The nanobody covered a surface of Thiomicrospira tRNA 2-thiouridine synthesizing protein A made up of a helix bearing acidic and basic side chains, the partly hydrophobic strands beside it, and neighbouring loops. All structures and effects on binding were computed from modelled interfaces, and none was measured.

The target sequence was: MPPDQPHTLDLRGLKCPMPVIKTQQAARQLNHDCIMEVWVTDPAAERDLASWCRINKHQLLSVSPHDADKPQTSPQSWKIQLKLRQNNPTQHG

The starting nanobody sequence was: QVQLVESGGALVQPGGSLRLSCAASGFTVSENSMRWYRQAPGKEREWVAGMSPFDGVPSYEDSVKGRFTISRDDARNTVYLQMNSLKPEDTAVYYCNVRLRRQYWGQGTQVTVSS

Predicted complex (target, then binder):
């Protein structure tokens, strides 16, 4: 049942609010629990995604550098792992 | 005015422990990404640990997992790095960091692990 294949979104270069919008769009196409990995460069994206997870009862799992790059210049790339919690059966229609 | 002030760095023997503090002012630590970095002599600055806004989810660089713990005290607006089982490779200046509209850094605190 738990997902063993992460769904990856490359949202680097996108600015607020697009990383959250794209993440929400992708999440709506999934109807089971899974891990989603999101790549971002906008400094606001972590806070926006953390807030989005809290509101939608998803789980933020980690935030770490996406590559070996150092934080010497902006923008830095970050890898955010989320667990989508989509279990409650709801009949469409 | 945004300020980050690290403290707690010291000389310790291998296997020892230290707790670093980062006192923050000008913003709320619980609403922002709080991170620890370190820079060893002759090496590039590297990310060590971070704590997400709100729920405070910790993340760690692989070489410190299980030995270091990031935490925060929201009432004191302070972030900590508890460092256990210290190794000579942990010798570095440790920096606190926050990402607001731009990045802010503290002055750093020296940790030296040596016999």
């Amino acid at each position: 049942m738990p997902p063993d294949q992460p769904h990856t979104l490359d949202l680097r270069g996108l600015k607020c609010p697009m990383p959250v919008i794209k993440t929400q769009q992708a999440a709506r196409q999934l109807n089971h629990d899974c891990i989603m990995e999101v790549w971002v460069t906008d400094p606001a994206a972590e806070r926006d995604l953390a807030s989005w997870c809290r509101i939608n009862k998803h789980q933020l799992l980690s935030v770490s550098p996406h590559d070996a790059d150092k934080p010497q210049t902006s923008p830095q790339s970050w890898k955010i792992q989320l667990k989508l919690r989509q279990n409650n059966p709801t009949q469409h229609g | 005015q945004v300020q980050l002030v690290e403290s707690g760095g010291a000389l310790v023997q291998p296997g020892g422990s230290l707790r670093l503090s980062c006192a923050a002012s000008g913003f709320t630590v619980s609403e922002n990404s709080m991170r620890w970095y370190r820079q060893a002599p002759g090496k590039e600055r590297e990310w060590v640990a971070g704590m997400s806004p709100f729920d405070g989810v910790p993340s760690y660089e692989d070489s410190v997992k299980g030995r270091f713990t990031i935490s925060r005290d929201d009432a004191r607006n302070t972030v900590y790095l508890q460092m256990n089982s210290l190794k000579p490779e942990d010798t570095a200046v440790y920096y606190c960091n926050v990402r607001l509209r731009r990045q802010y850094w503290g002055q750093g605190t020296q940790v030296t692990v040596s016999s």

Residues were numbered sequentially along each chain rather than by an antibody scheme, and those not marked as the target's belonged to the nanobody. Initially, CDR1 met the helix, with E31 paired to target R47 and both S33 and R35 to target E46. In CDR2, P53 and F54 rested on the helix, while V57 and S59 joined framework W47 along the strands. Each design was made from, and compared with, the best one so far, termed the parent sequence.

The first design combined E31Q, S33T and S52L, and by the model's reckoning it was a stronger binder than the starting sequence. Where serine had only grazed the target, L52 lay against target L60, S62 and V63, plausibly burying more nonpolar surface. T33 kept the hydrogen bond to target E46, whereas Q31 gave up the salt bridge and backbone hydrogen bond to target R47. In CDR3, R99 gained a salt bridge with target E46 and a hydrogen bond to the backbone of target T41. No mutation could be credited alone, and all three were carried forward.

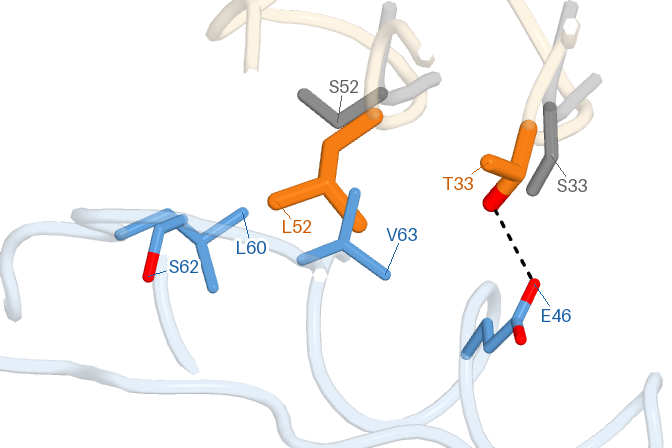
S52L and S33T beside target E46, L60, S62 and V63, with old side chains in gray, new ones in orange and target residues in blue. The close-ups each come from a single predicted structure, whose polar contacts are dashed; the discussion ignores those that don't recur across predictions.

As for D55Q in CDR2, the design was predicted to bind the target more tightly. Aspartate had made no lasting contact, but glutamine formed a hydrogen bond to the backbone of target A50. Its longer side chain ends in an amide, which can donate to a backbone carbonyl as a carboxylate cannot. R99 also gained a hydrogen bond to the backbone of target Q76, and D55Q joined the parent sequence.

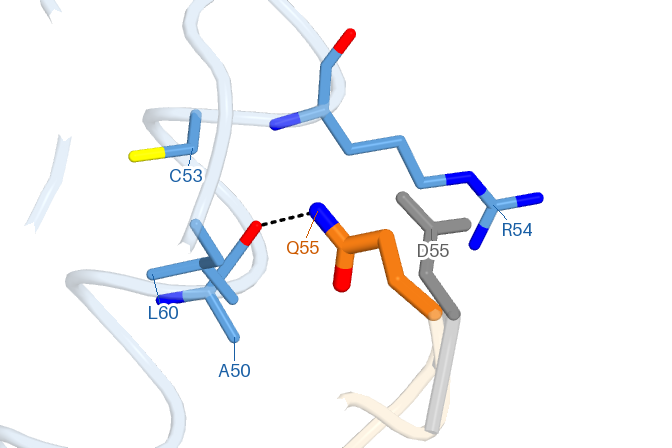
D55Q beside target A50, C53, R54 and L60.

With L52M, F54Y and R99Y introduced, the parent sequence was expected to remain by far the better binder. M52 kept leucine's contacts, and Y54 exchanged target R47 for target R54. Y99 still touched target P43 but lacked arginine's salt bridge and backbone hydrogen bonds, and Q55 lost its hydrogen bond too. These polar losses offered a likely explanation, although the mutations were not separated.

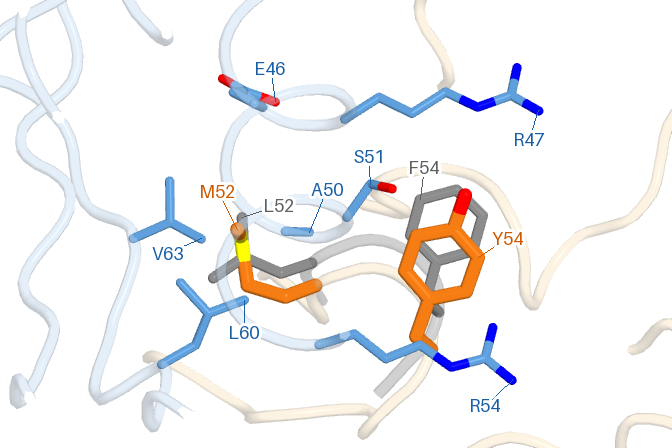
F54Y and L52M with target E46, R47, A50, S51, R54, L60 and V63.

The F54L design, modelled in complex with the target, appeared to be a stronger binder and became the parent sequence. Leucine met the same helix residues as phenylalanine, target R47, A50 and S51. Nearby, P53 traded target A50 for target E46, and Q55 settled against target A50. The smaller aliphatic side chain may have let the loop sit more comfortably on the helix.

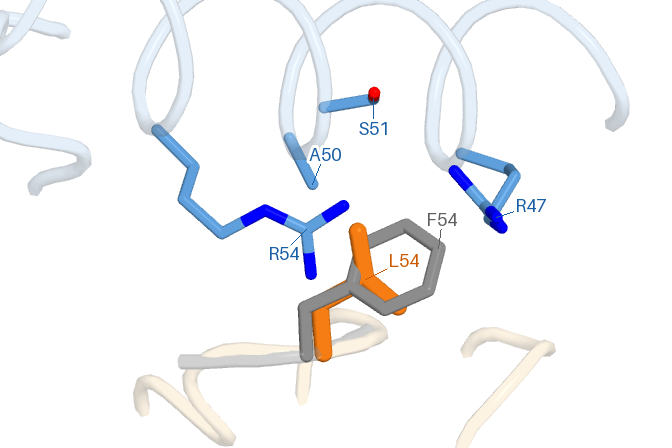
F54L against target R47, A50, S51 and R54.

L52G, L54F and Q103P were evaluated together, and predicted binding was far weaker than for the parent sequence. The nanobody could not be placed reliably, so no new contacts could be read. Glycine removed the side chain that had covered the target's strands, L54F reversed a favorable mutation, and proline may have constrained CDR3, but their shares of the loss were unknown.

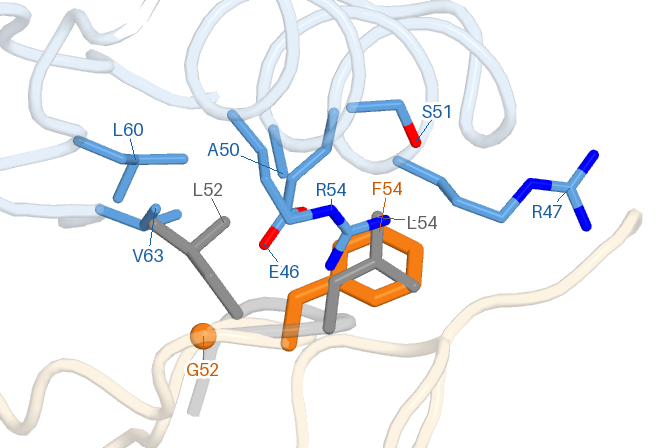
L54F and L52G with target E46, R47, A50, S51, R54, L60 and V63.

Following Q31E, L54F and R99F, the nanobody was predicted to bind much more weakly. Q31 had by then acquired a hydrogen bond to target R47, which glutamate scarcely reached despite its complementary charge. F54 added contact with target R54, while Q55 lost its hold on target A50. F99 retained only the contact with target P43, again suggesting that an aromatic ring could not replace arginine's polar interactions.

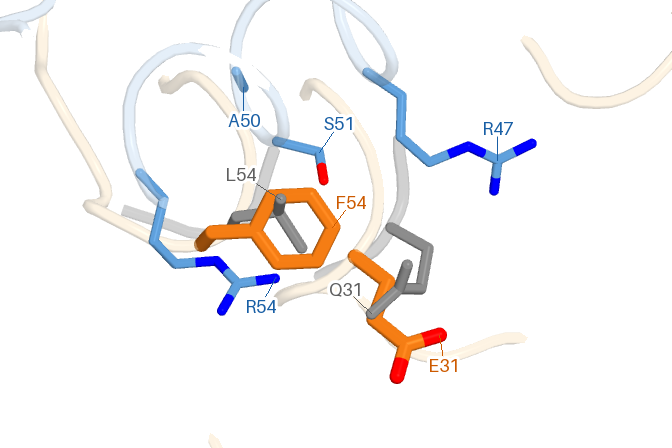
L54F and Q31E near target R47, A50, S51 and R54.

The CDR3 mutation Q103D gave, by the model's reckoning, about as good a binder as the parent sequence and was not retained. Glutamine had only brushed a target loop, whereas aspartate hydrogen bonded to target S74 within it. However, R99 exchanged its salt bridge and earlier hydrogen bonds for bonds to target S74 and the backbone of target P75, so gains and losses may have cancelled.

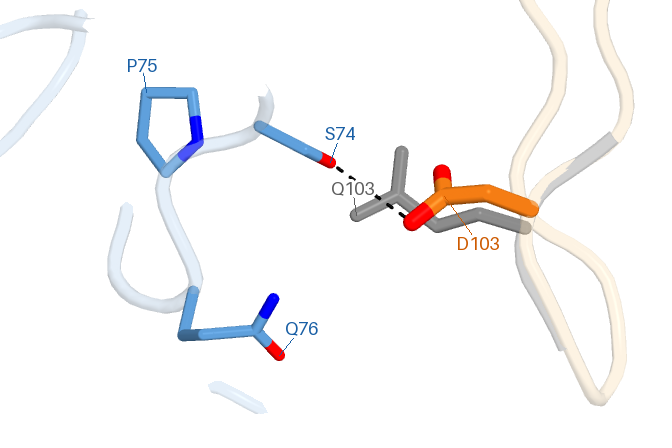
Q103D beside target S74, P75 and Q76.

In the case of P53L, the modelled nanobody bound far more loosely. Proline had rested against target E46 and R47, but with leucine no dependable arrangement of the complex emerged. Proline's compact ring restricts the backbone and may have held CDR2 in a shape that fitted the helix.

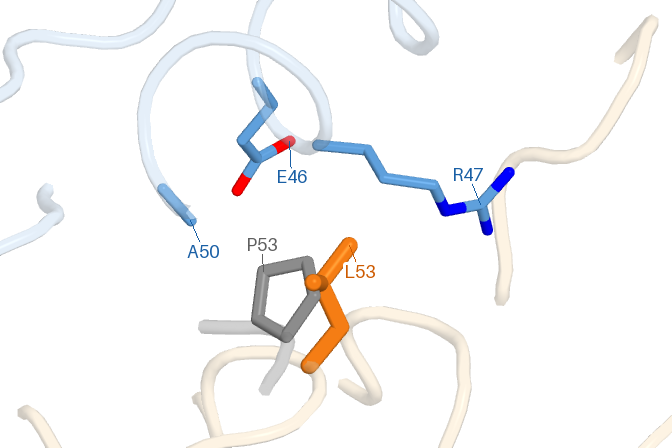
P53L beside target E46, R47 and A50.

Once R35I was introduced in CDR1, the parent sequence was expected to be the better binder. Isoleucine preserved the contact with target W78 but could not form arginine's salt bridge with target E46. A new contact between L52 and target I80 apparently did not compensate, suggesting that charge mattered at position 35 as well as packing.

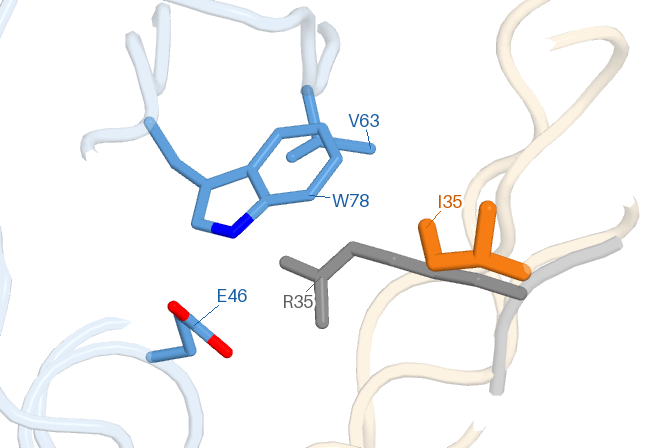
R35I with target E46, V63 and W78.

Modelled with the target, the S59M design seemed a much weaker binder. Serine had sat against target V63 and hydrogen bonded to its backbone, whereas the mutant's position on the target was uncertain. Methionine lacks the hydroxyl and was probably too long for such a close approach to the strand.

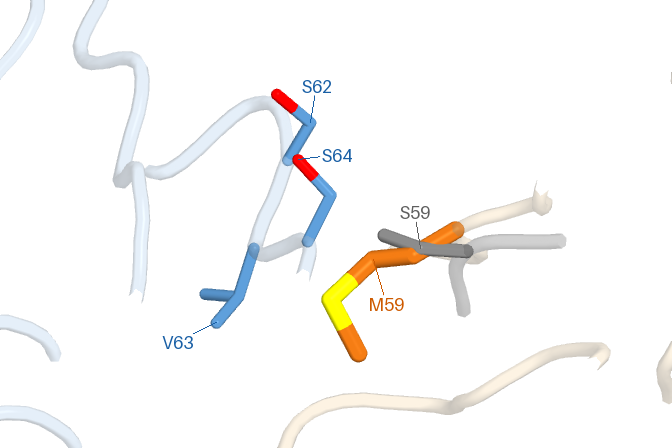
S59M alongside target S62, V63 and S64.

When L54I was evaluated, its computed binding was about as strong as that of the parent sequence, which was kept. Isoleucine still met target A50 and S51 but touched target R54 in place of R47, and W105 gained contact with target S74. This patch of helix appeared to accept either medium-sized aliphatic side chain.

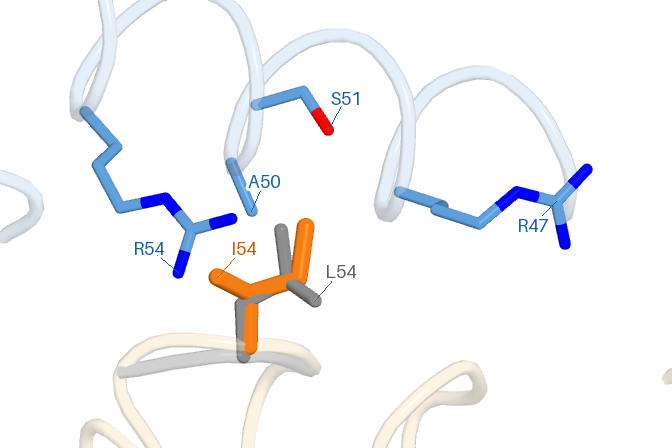
L54I against target R47, A50, S51 and R54.

After Q55G, V57I and R99S, the nanobody was predicted to bind more weakly. Glycine lost glutamine's hydrogen bond and packing at target A50, and I57 kept target L61 but not L60. S99 still touched target P43, yet was too short and uncharged to reproduce arginine's other interactions. Each mutation removed something, so none could be blamed alone.

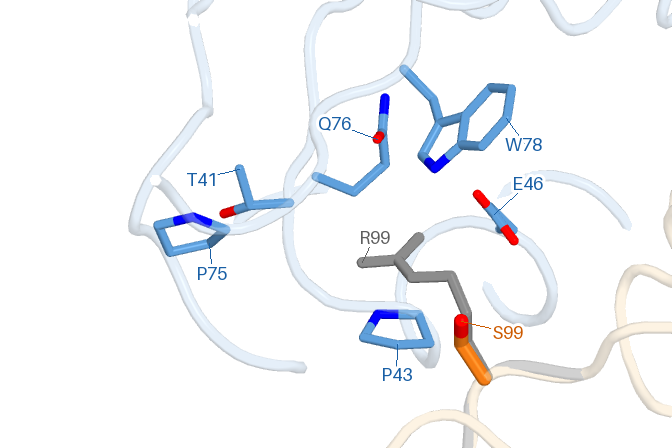
R99S with target T41, P43, E46, P75, Q76 and W78.

The L54R design was, in the model's estimate, a weaker binder than the parent sequence. Arginine kept target S51 but left target R47 and A50, and lay against the target's own R54. Repulsion between these positive charges, together with the lost leucine contacts, probably accounted for the decline.

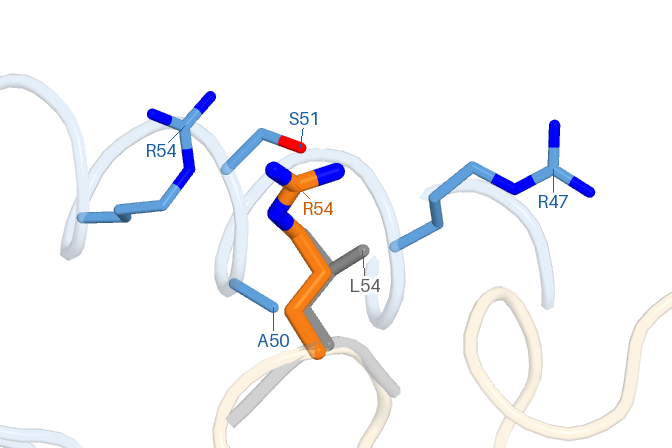
Nanobody mutation L54R near target R47, A50, S51 and R54.

For Q31L, T33A and L52M together, the prediction was much looser binding. The nonpolar L31 and A33 side chains could not maintain the hydrogen bonds to target R47 and E46, respectively, and R99 also lost its salt bridge. M52 retained target L60 and V63 while exchanging target S62 for E46. Depriving the charged helix of polar partners was a plausible cause, although methionine may have contributed.

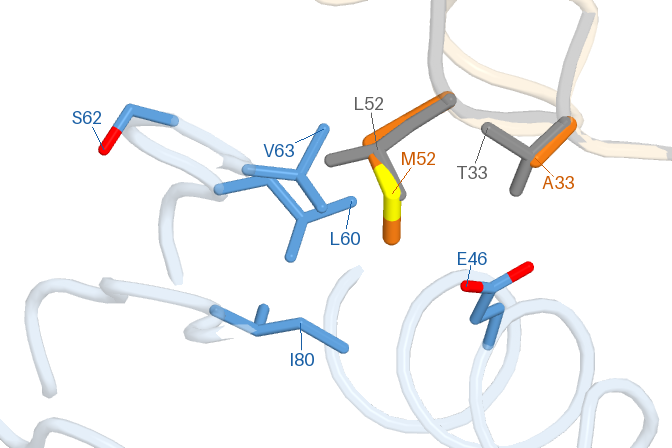
L52M and T33A with target E46, L60, S62, V63 and I80.

With Q103E in place, the design was expected to match the parent sequence as a binder, and it was not adopted. Like aspartate, glutamate replaced a glancing contact with a hydrogen bond to target S74. L52 also reached target E46, and W105 reached target S74. The contacts did not explain why these additions brought no clear benefit.

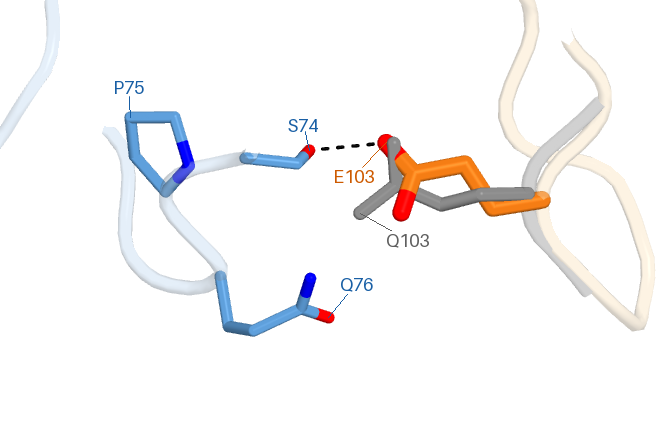
Q103E beside target S74, P75 and Q76.

The design carrying P53V, L54Y and Q55E appeared, when modelled, to be a far weaker binder. The three original residues had together covered target E46, R47, A50 and S51, and their replacement left no trustworthy complex to inspect. Loss of proline's rigidity, a bulkier ring and an added charge were all possible causes.

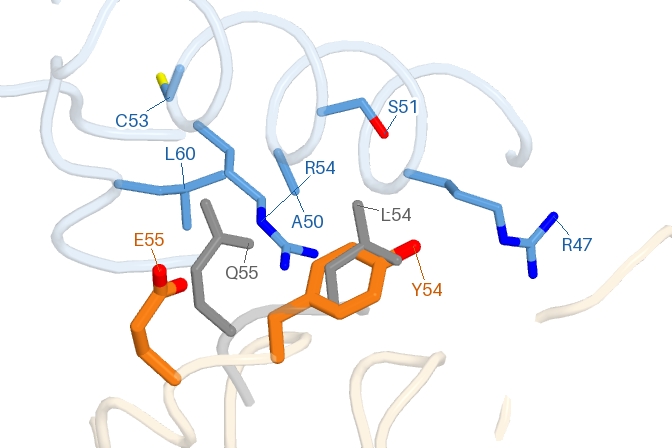
L54Y and Q55E with target R47, A50, S51, C53, R54 and L60.

On evaluation, L52R was predicted to bind far more weakly than the parent sequence. Leucine had nestled against target L60, S62 and V63, whereas the arginine design could not be positioned with confidence. Burying a long, charged side chain against this largely nonpolar patch was probably costly.

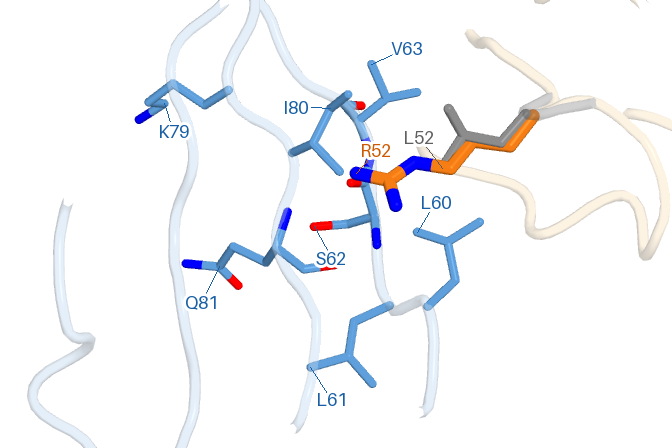
L52R laid onto the pose of the parent sequence, with target L60, L61, S62, V63, K79, I80 and Q81.

The best design overall carried E31Q, S33T, S52L, F54L and D55Q. It was predicted to bind far better than the starting nanobody, and its interface was modelled with confidence.

Its sequence was: QVQLVESGGALVQPGGSLRLSCAASGFTVSQNTMRWYRQAPGKEREWVAGMLPLQGVPSYEDSVKGRFTISRDDARNTVYLQMNSLKPEDTAVYYCNVRLRRQYWGQGTQVTVSS

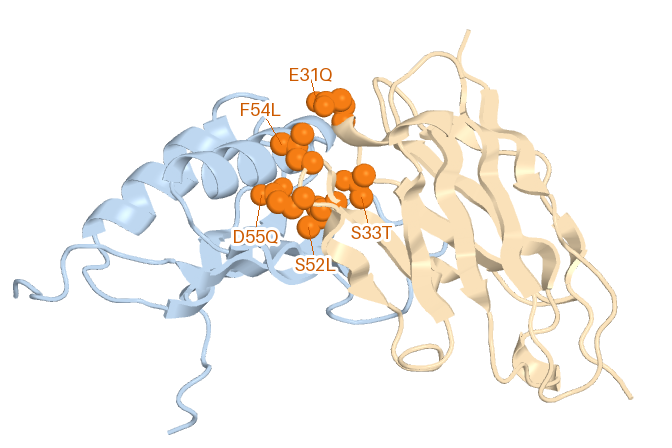
The whole final complex, with the target in pale blue, the nanobody in pale orange and side chains that differ from the start as orange spheres.

Taken together, the predictions favored polar partners for the charges on the target's helix and aliphatic packing beside them. Target E46 was served by a hydroxyl at nanobody position 33 and arginines at 35 and 99, the latter also bonding to the target's loop backbone, while Q31 offered an amide to target R47. In CDR2, the preferred arrangement placed leucine at 52 and valine at 57 against the strands, proline at 53 and leucine or isoleucine at 54 against the helix, and glutamine at 55 and a small serine at 59 within hydrogen-bonding reach of the target backbone. The evidence for positions 31, 33, 57 and 99 came only from combined mutations, and framework Y37, E44 and W47 made contacts that were never tested by mutation.

The predictions disfavored arginine at 52 or 54, larger residues in place of P53 or S59, loss of the charge at 35, and combinations that replaced R99 or stripped CDR1 of its hydrogen bonds. Acidic residues at 103 were tolerated, but their extra hydrogen bond did not improve predicted binding.